# Antibody mutations at the surface of a putative lipoprotein

The target is a putative lipoprotein from Enterobacteriaceae: MKPVFDQAFTKVVTTPADALQPLIPAAQTFTQQLVMVGDYIAQQGTQVSFVANGIQFPTSQQASEYNKLIAPLPAQHQAFNQAWTTAVTATQ

The starting antibody Fv, numbered sequentially along each chain, is: VH: QVQLVESGGNVVQPGRSLRLSCTASGFTFSDNDMHWVRQAPDKGLEWVAIIYSSSGLKFYADSVKGRFTISRDNSKDTLYLQMNSLRAEDTAVYYCAKESVGIDGQGYTDVWGQGTTVTVSS VL: DIQMTQSPSTLSASVGDRVTITCRASQSIEDYLAWYQQKPGKAPKLLIYKASTLQSGVPSRFSGSGSGTEFTLTISGLQPDDFATYYCQQDVELLTFGQGTKVEIK

Predicted structure:
Amino acid sequence: MKPVFDQAFTKVVTTPADALQPLIPAAQTFTQQLVMVGDYIAQQGTQVSFVANGIQFPTSQQASEYNKLIAPLPAQHQAFNQAWTTAVTATQ
Amino acid sequence: QVQLVESGGNVVQPGRSLRLSCTASGFTFSDNDMHWVRQAPDKGLEWVAIIYSSSGLKFYADSVKGRFTISRDNSKDTLYLQMNSLRAEDTAVYYCAKESVGIDGQGYTDVWGQGTTVTVSS
Amino acid sequence: DIQMTQSPSTLSASVGDRVTITCRASQSIEDYLAWYQQKPGKAPKLLIYKASTLQSGVPSRFSGSGSGTEFTLTISGLQPDDFATYYCQQDVELLTFGQGTKVEIK
């Protein structure tokens, strides 16, 4: 009985937990980057303008800094989506 | 004339600390993001750290994170690198570099200092 | 992280040759690529930024092309002063350098 119980316990309890471990760091990375982007925009205050094509800054240096902060977002979003899909698939 | 001059490189034992300085002239230092880049003997260029001009945000390469601190004093037109817990693999020429930004928002590192040599050995 | 891969690592050439160095990015960096020249014991010197724009004072025998993930530096009519190591660098996500291409005399 113990071997059958241990196999069922592993399948139900440990497999979902193993699939969830990559999701937490990916979510933290993506969320922390988004907060940093938001904090940057807020720090610039009334200097920032919202236009049809995005966000405008008074200087090229501010635009460059902003662009560097948003550059990792597509890859971080993709890594989070991949971790999410893996986690969902493992619970089916 | 735009110029960057590094100083403070030395020979030190592992586990010790050094502070590098980079003095700028010929441009408005406070308007520029600044970098440290290093080059180990007979190796390629390795980016070390950046400090933003408009926000003061700091970013580091994984190899130095937690041990090195970049800082600037805009009243002295000086960039600093505080290097703690030095290791043999930190042995390199350390360059400071100025980022210029075009009107399209693209940055490029157009002026480099001459470098200062850090040697970490027993 | 965006990785930059240069090829070849070493290139042997003669004065007057046309030389091409390739740089590949692990993901699209649009045209946010720079090329640097470095001679032994000297700091790197910016040659090209925005993939194809020559820095002031750089001879017209240097040219850059490419966008997205694949870029080239071309030296048309190699001169003795051009024997050096060349680095590509992206500035989309902080700074990442290629490993370098050494151009040596044949």

All structures and binding outcomes here are computed predictions, and none comes from an experiment.

## The CDR3 loops

What's the binding verdict on H:p.Gly107Ser? Indifferent: no real change is predicted. H:Gly107 grazes Ser64, and serine adds only a glancing touch on Lys68 (H: and L: mark the antibody's heavy and light chains; target residues have no prefix). The starting design remains the template, the best design so far, on which each variant is built.

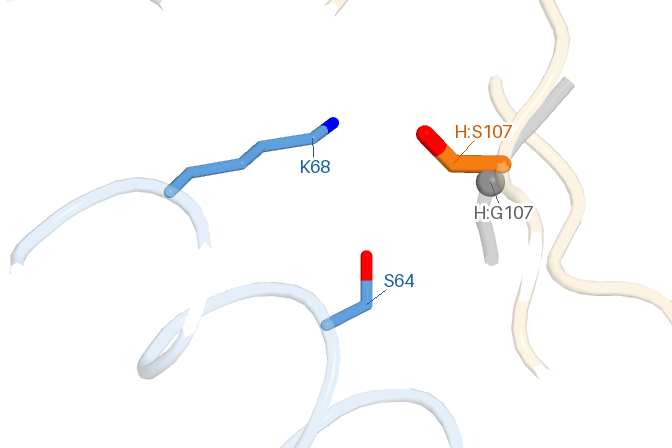
H:p.Gly107Ser is shown near Ser64 and Lys68, with the old side chain gray, the new one orange and target residues blue. Each close-up shows one of several predicted models, with close polar atoms joined by dashes; the discussion ignores those that don't recur across predictions.

How is binding affected by L:p.Val92Tyr? It isn't, really, according to the prediction. Valine brushes Asn67, Lys68 and Ala71, whereas tyrosine rests against Ala71. That closer contact brings no clear benefit, so valine stays.

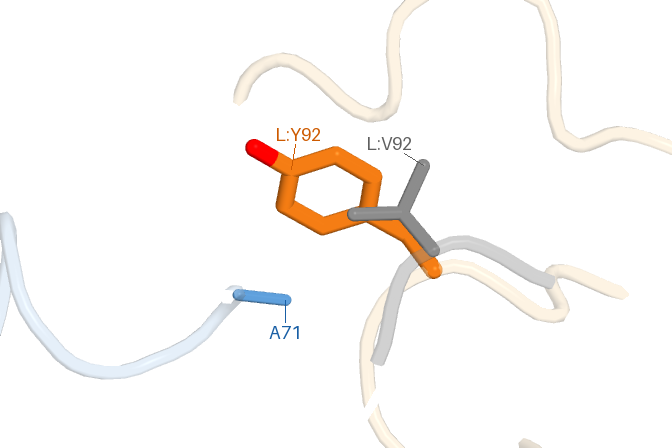
L:p.Val92Tyr is shown beside the target's Ala71.

## The heavy chain's CDR2 and CDR3

Does the H:p.Ser55Gly variant lose affinity for the target? Yes, much of its predicted affinity is lost. In CDR-H2, serine lies against Tyr40 and makes a backbone hydrogen bond to Gln43, while the variant cannot be placed reliably on the target. Glycine may both remove packing and loosen the loop.

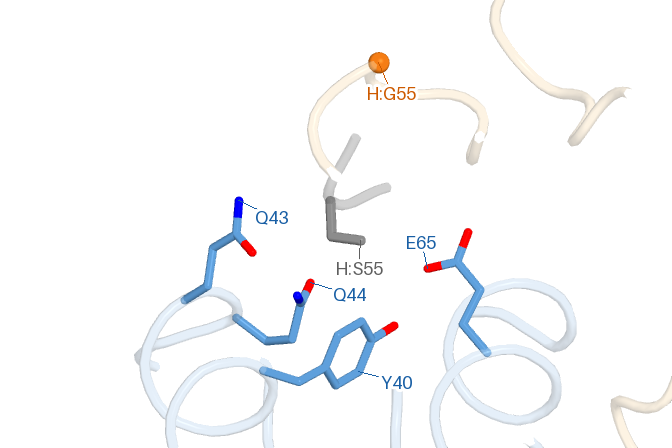
H:p.Ser55Gly is laid onto the template's pose near Tyr40, Gln43, Gln44 and Glu65.

Assuming the H:p.Gly102Arg variant were built, would it beat the template at binding? Probably not; it is predicted to fall far short. This CDR-H3 glycine hydrogen-bonds to Ser60 through its backbone. With arginine, no dependable binding arrangement emerges, perhaps because the long, charged side chain is hard to accommodate.

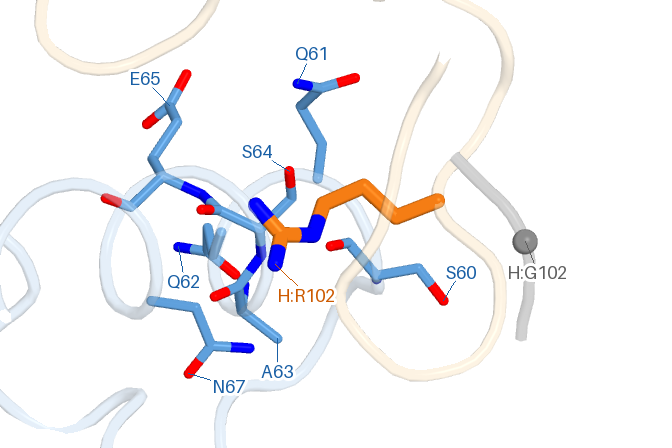
H:p.Gly102Arg is laid onto the template's pose beside Ser60 through Glu65 and Asn67.

Does H:p.Gly102Thr reduce binding to the target? No, predicted binding holds. The backbone bond to Ser60 gives way to a faint touch, so neither that bond nor glycine seems essential, and arginine's problem is more likely its size or charge. The template keeps glycine.

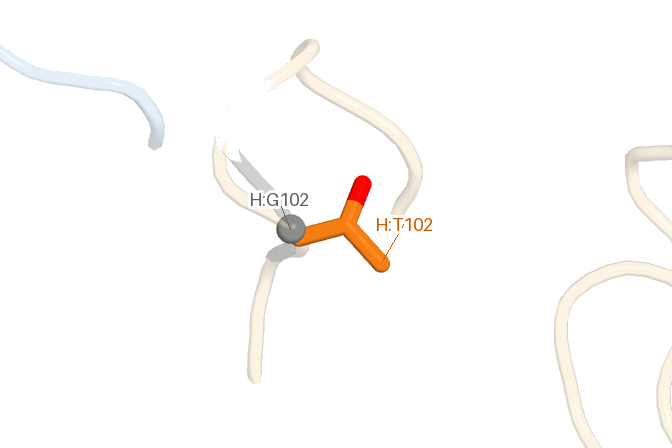
H:p.Gly102Thr is shown with no target residue close enough to draw.

What's the verdict on H:p.Phe59Met? Unfavorable: weaker binding is predicted. In CDR-H2, phenylalanine covers both Met36 and Leu69, but methionine reaches only Leu69. H:Tyr52 gains packing with Tyr40 and a hydrogen bond to the Glu65 backbone, while H:Asp33 loses its packing against Gln61. A broad ring probably suits this hydrophobic patch better than a flexible chain.

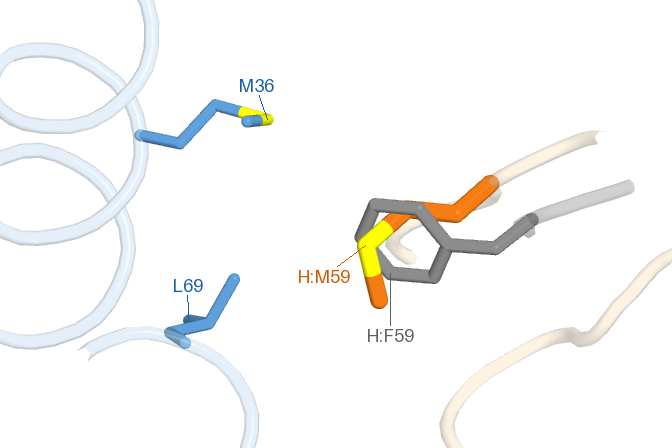
H:p.Phe59Met is shown with the target's Met36 and Leu69.

How is binding affected by H:p.Glu99Ser? Very negatively, the prediction says. This CDR-H3 glutamate forms a salt bridge with Lys68 and a hydrogen bond to Ser64, and the variant has no trustworthy pose. Short, neutral serine cannot replace the charge pair, which likely explains the loss.

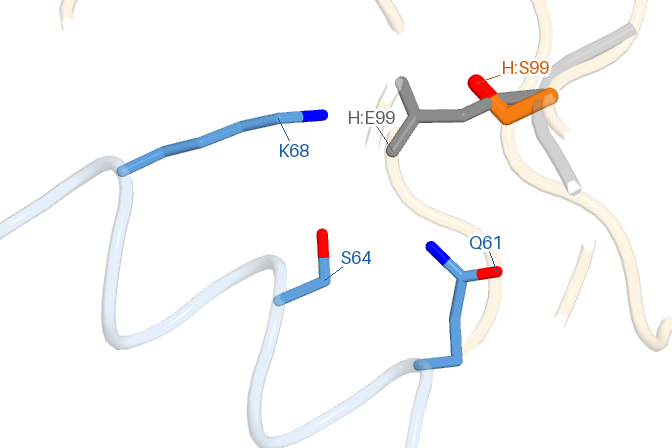
H:p.Glu99Ser is laid onto the template's pose near Gln61, Ser64 and Lys68.

Does the H:p.Tyr52Leu variant lose affinity? Yes, predicted affinity drops. The CDR-H2 tyrosine lies across Glu65 and Leu69, whereas leucine retains only Glu65. Elsewhere, H:Ile50 meets Lys68, and H:Asp33 trades packing against Gln61 for a salt bridge with Lys68. These gains apparently cannot replace the ring's reach.

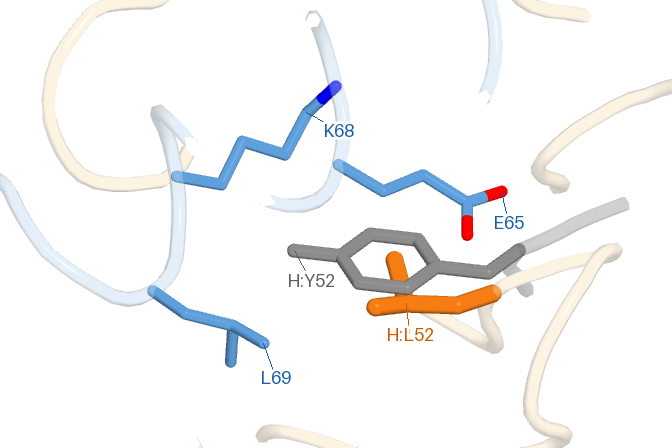
H:p.Tyr52Leu is shown with Glu65, Lys68 and Leu69.

## The light-chain loops and CDR-H1

If the L:p.Glu93Pro variant were built, would it outbind the template? Probably not; it is expected to fall short. Glutamate in CDR-L3 leans on Pro72, while the variant's placement is uncertain. Proline restricts the backbone and may distort the loop.

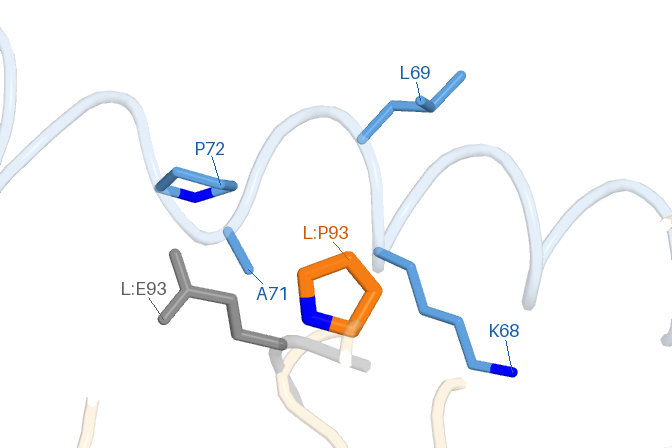
L:p.Glu93Pro is laid onto the template's pose near Lys68, Leu69, Ala71 and Pro72.

Does H:p.Asp33Tyr reduce binding? Yes, it sharply reduces predicted binding. This CDR-H1 aspartate hydrogen-bonds to Gln61 and sits against both Gln61 and the like-charged Glu65. Tyrosine would remove that repulsion, yet it yields no convincing pose, possibly because it is too large for the site.

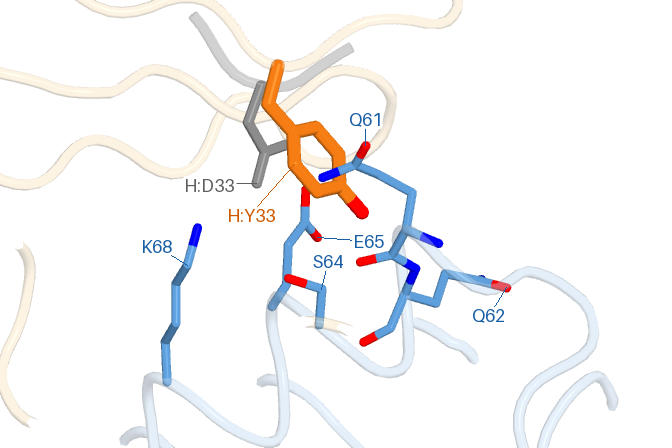
H:p.Asp33Tyr is laid onto the template's pose near Gln61, Ser64, Glu65 and Lys68.

What's the binding verdict on L:p.Glu93Phe? Favorable: stronger binding is predicted. The antibody shifts, and phenylalanine lies against Thr29 and Gln32 where glutamate meets Pro72 in the earlier pose. H:Asp33 exchanges its Gln61 contacts and Glu65 packing for a salt bridge with Lys68. H:Ser54 now meets Gln61, and H:Ser55 gains a backbone hydrogen bond to Glu65. The benefit may come from the ring's packing, the repositioning or both. This variant becomes the template.

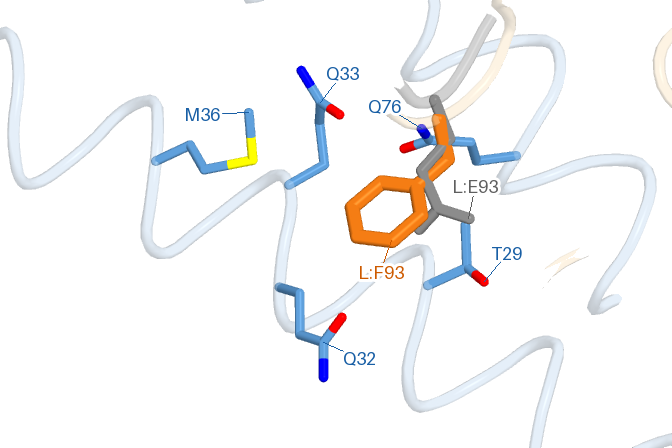
L:p.Glu93Phe is shown near Thr29, Gln32 and Met36, with the old binder laid onto the new pose.

How is binding affected by L:p.Glu30Phe? Negatively, and by a large predicted margin. Glutamate in CDR-L1 rests on Ala75, but phenylalanine finds no lasting partner. The pose moves, with L:Gln27 losing Ala26 and Ala79, and L:Ser28 losing Ala79. This edge of the interface seems to lift away, and the template keeps glutamate.

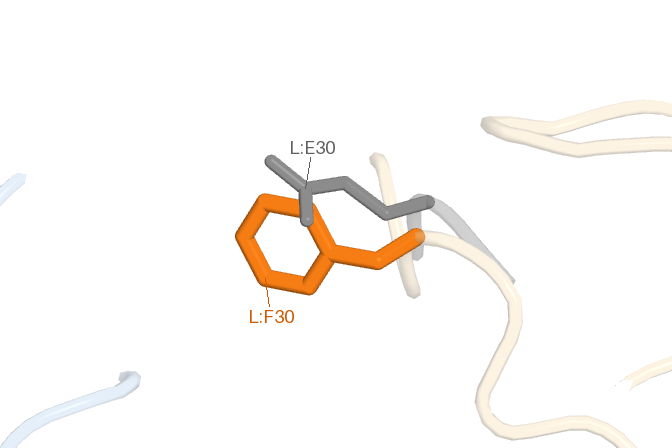
L:p.Glu30Phe is shown with the old binder laid onto the new pose and no target residue near enough to draw.

## The heavy-chain loops around Ser64 and Glu65

Does the H:p.Gly105Tyr variant lose affinity? No, it gains predicted affinity. Glycine at this CDR-H3 position has no stable contact, whereas tyrosine fits against Ser64, Asn67 and Lys68 and hydrogen-bonds to Asn67. A ring with a polar tip plausibly fills unused space along this polar stretch of helix. The mutation joins L:p.Glu93Phe in the template.

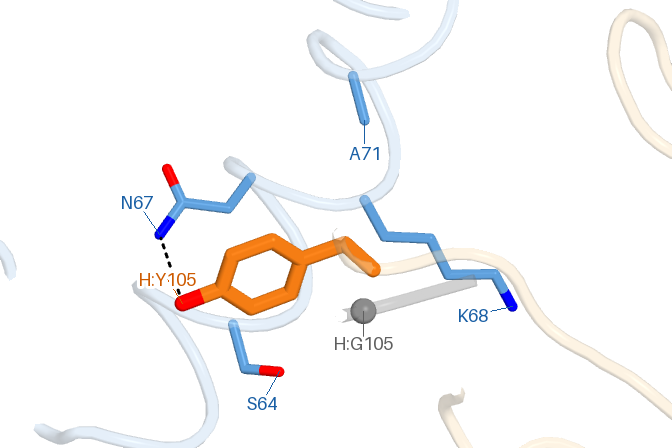
H:p.Gly105Tyr is shown with Ser64, Asn67, Lys68 and Ala71.

Assuming the H:p.Asp33His variant were built, would it beat the template? Most likely, yes, by the prediction. Aspartate pairs with Lys68 but lies near the negative Glu65. Histidine instead nestles against both and hydrogen-bonds to Ser64. It may relieve the repulsion while fitting where the larger tyrosine, tried on an earlier template, apparently cannot.

The pose also shifts. H:Asp31 gains packing and a backbone hydrogen bond with Gln61, and H:Phe59 gains contact with Leu69. Meanwhile H:Ser30 loses its backbone bond to Gln61, and H:Ser53 loses hydrogen bonds to Gln61 and Glu65. Histidine is carried forward.

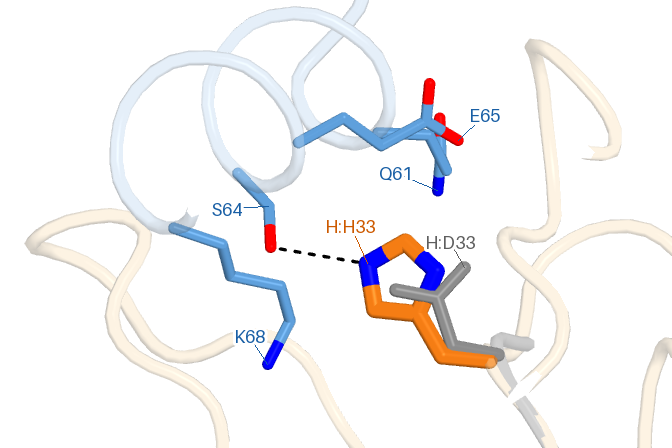
H:p.Asp33His is shown near Gln61, Ser64, Glu65 and Lys68, with the old binder laid onto the new pose.

Does H:p.Val101Trp reduce binding? No, computed binding holds about level. Valine in CDR-H3 contacts Ser64, while tryptophan also covers Ser60 and Gln61, and H:Tyr105 regains Ser64. The contacts do not explain why the added packing brings no gain. Valine stays.

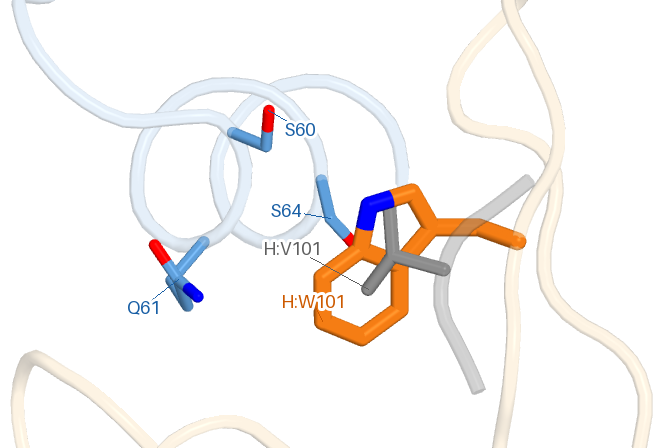
H:p.Val101Trp is shown with Ser60, Gln61 and Ser64.

What's the verdict on H:p.Ser55Arg? Unfavorable: far weaker binding is predicted. In this template, serine touches Tyr40 and hydrogen-bonds to Glu65 through backbone and side chain. Arginine reaches instead to Gln44, packing and bonding there, and bonds to the Gln43 backbone. As the antibody moves, L:Phe93 gains Gln32, but H:Asp31 loses Gln61 and H:His33 loses its bond to Ser64. Together with the glycine result, this suggests a site suited to a small polar side chain, and serine is retained.

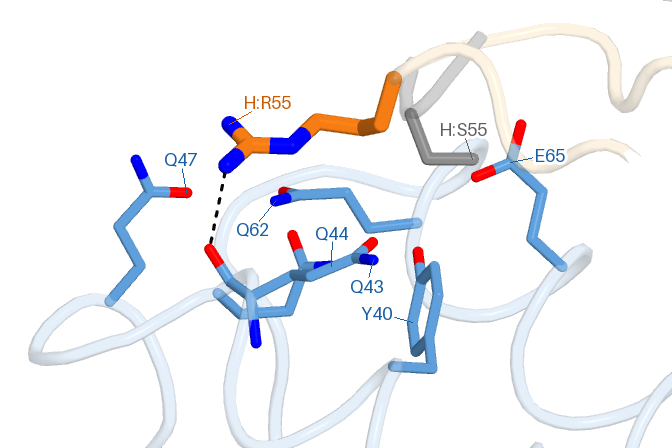
H:p.Ser55Arg is shown with Tyr40, Gln43, Gln44 and Glu65.

## The CDR-L1 edge

How is binding affected by L:p.Gln27Trp? Negatively, with a large predicted loss. Glutamine only skims Ala75, whereas tryptophan presses against Ala26, Thr29 and Ala79. H:Asp31 loses its backbone hydrogen bond to Gln61, though that alone hardly explains so large a drop. The mutation is not kept.

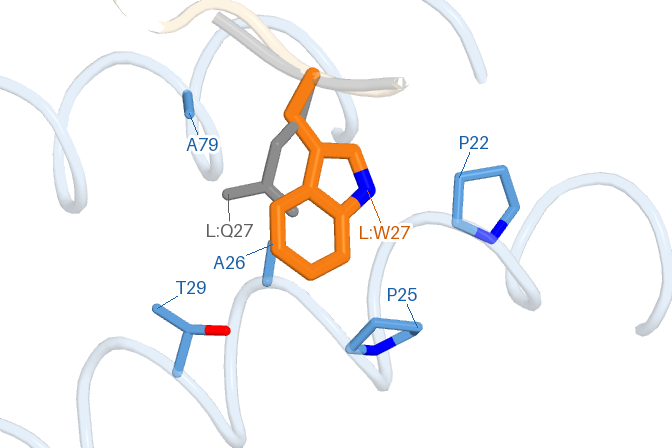
L:p.Gln27Trp is shown near Ala26, Thr29 and Ala79, with the old binder laid onto the new pose.

## The whole interface

The best design combines L:p.Glu93Phe, H:p.Gly105Tyr and H:p.Asp33His, and is predicted to bind far better than the starting antibody. Its sequence is: VH: QVQLVESGGNVVQPGRSLRLSCTASGFTFSDNHMHWVRQAPDKGLEWVAIIYSSSGLKFYADSVKGRFTISRDNSKDTLYLQMNSLRAEDTAVYYCAKESVGIDYQGYTDVWGQGTTVTVSS VL: DIQMTQSPSTLSASVGDRVTITCRASQSIEDYLAWYQQKPGKAPKLLIYKASTLQSGVPSRFSGSGSGTEFTLTISGLQPDDFATYYCQQDVFLLTFGQGTKVEIK

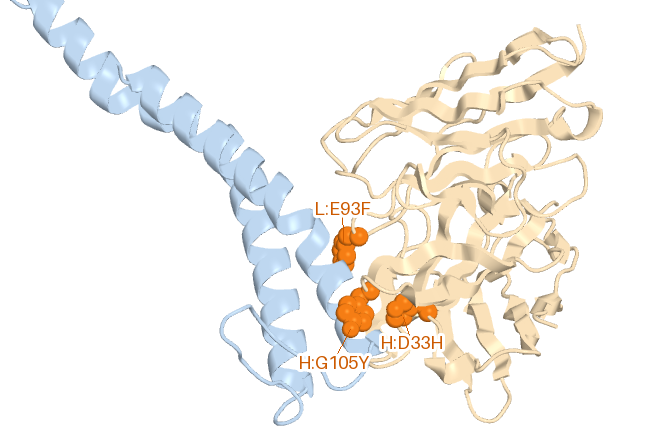
The final complex shows the target in pale blue and the binder in pale orange, with side chains that differ from the start as orange spheres.

The confidently modelled interface centers on the helical stretch from Ser60 to Pro72. At its polar core, the predictions favor an acidic H:Glu99 paired with Lys68, and a medium-sized polar ring, H:His33, against Ser64, Glu65 and Lys68. They also favor keeping H:Ser55 small and polar, as it joins H:Ser53 and H:Ser54 in hydrogen-bonding to Glu65.

Around that core, the predictions favor aromatic side chains. H:Tyr52 covers Glu65, Lys68 and Leu69, and H:Phe59 covers Met36 and Leu69. Both added rings have changed partners since their introduction: L:Phe93 now lies on Met36, Leu69 and Pro72, and H:Tyr105 on Ser60 and Ala63.

Bulk alone is not rewarded, since rings replacing L:Val92 or H:Val101 make little predicted difference. The predictions favor avoiding large aromatics at L:Gln27 and L:Glu30, tyrosine in place of H:His33, proline in place of L:Phe93, arginine at H:Gly102, and glycine or arginine at H:Ser55.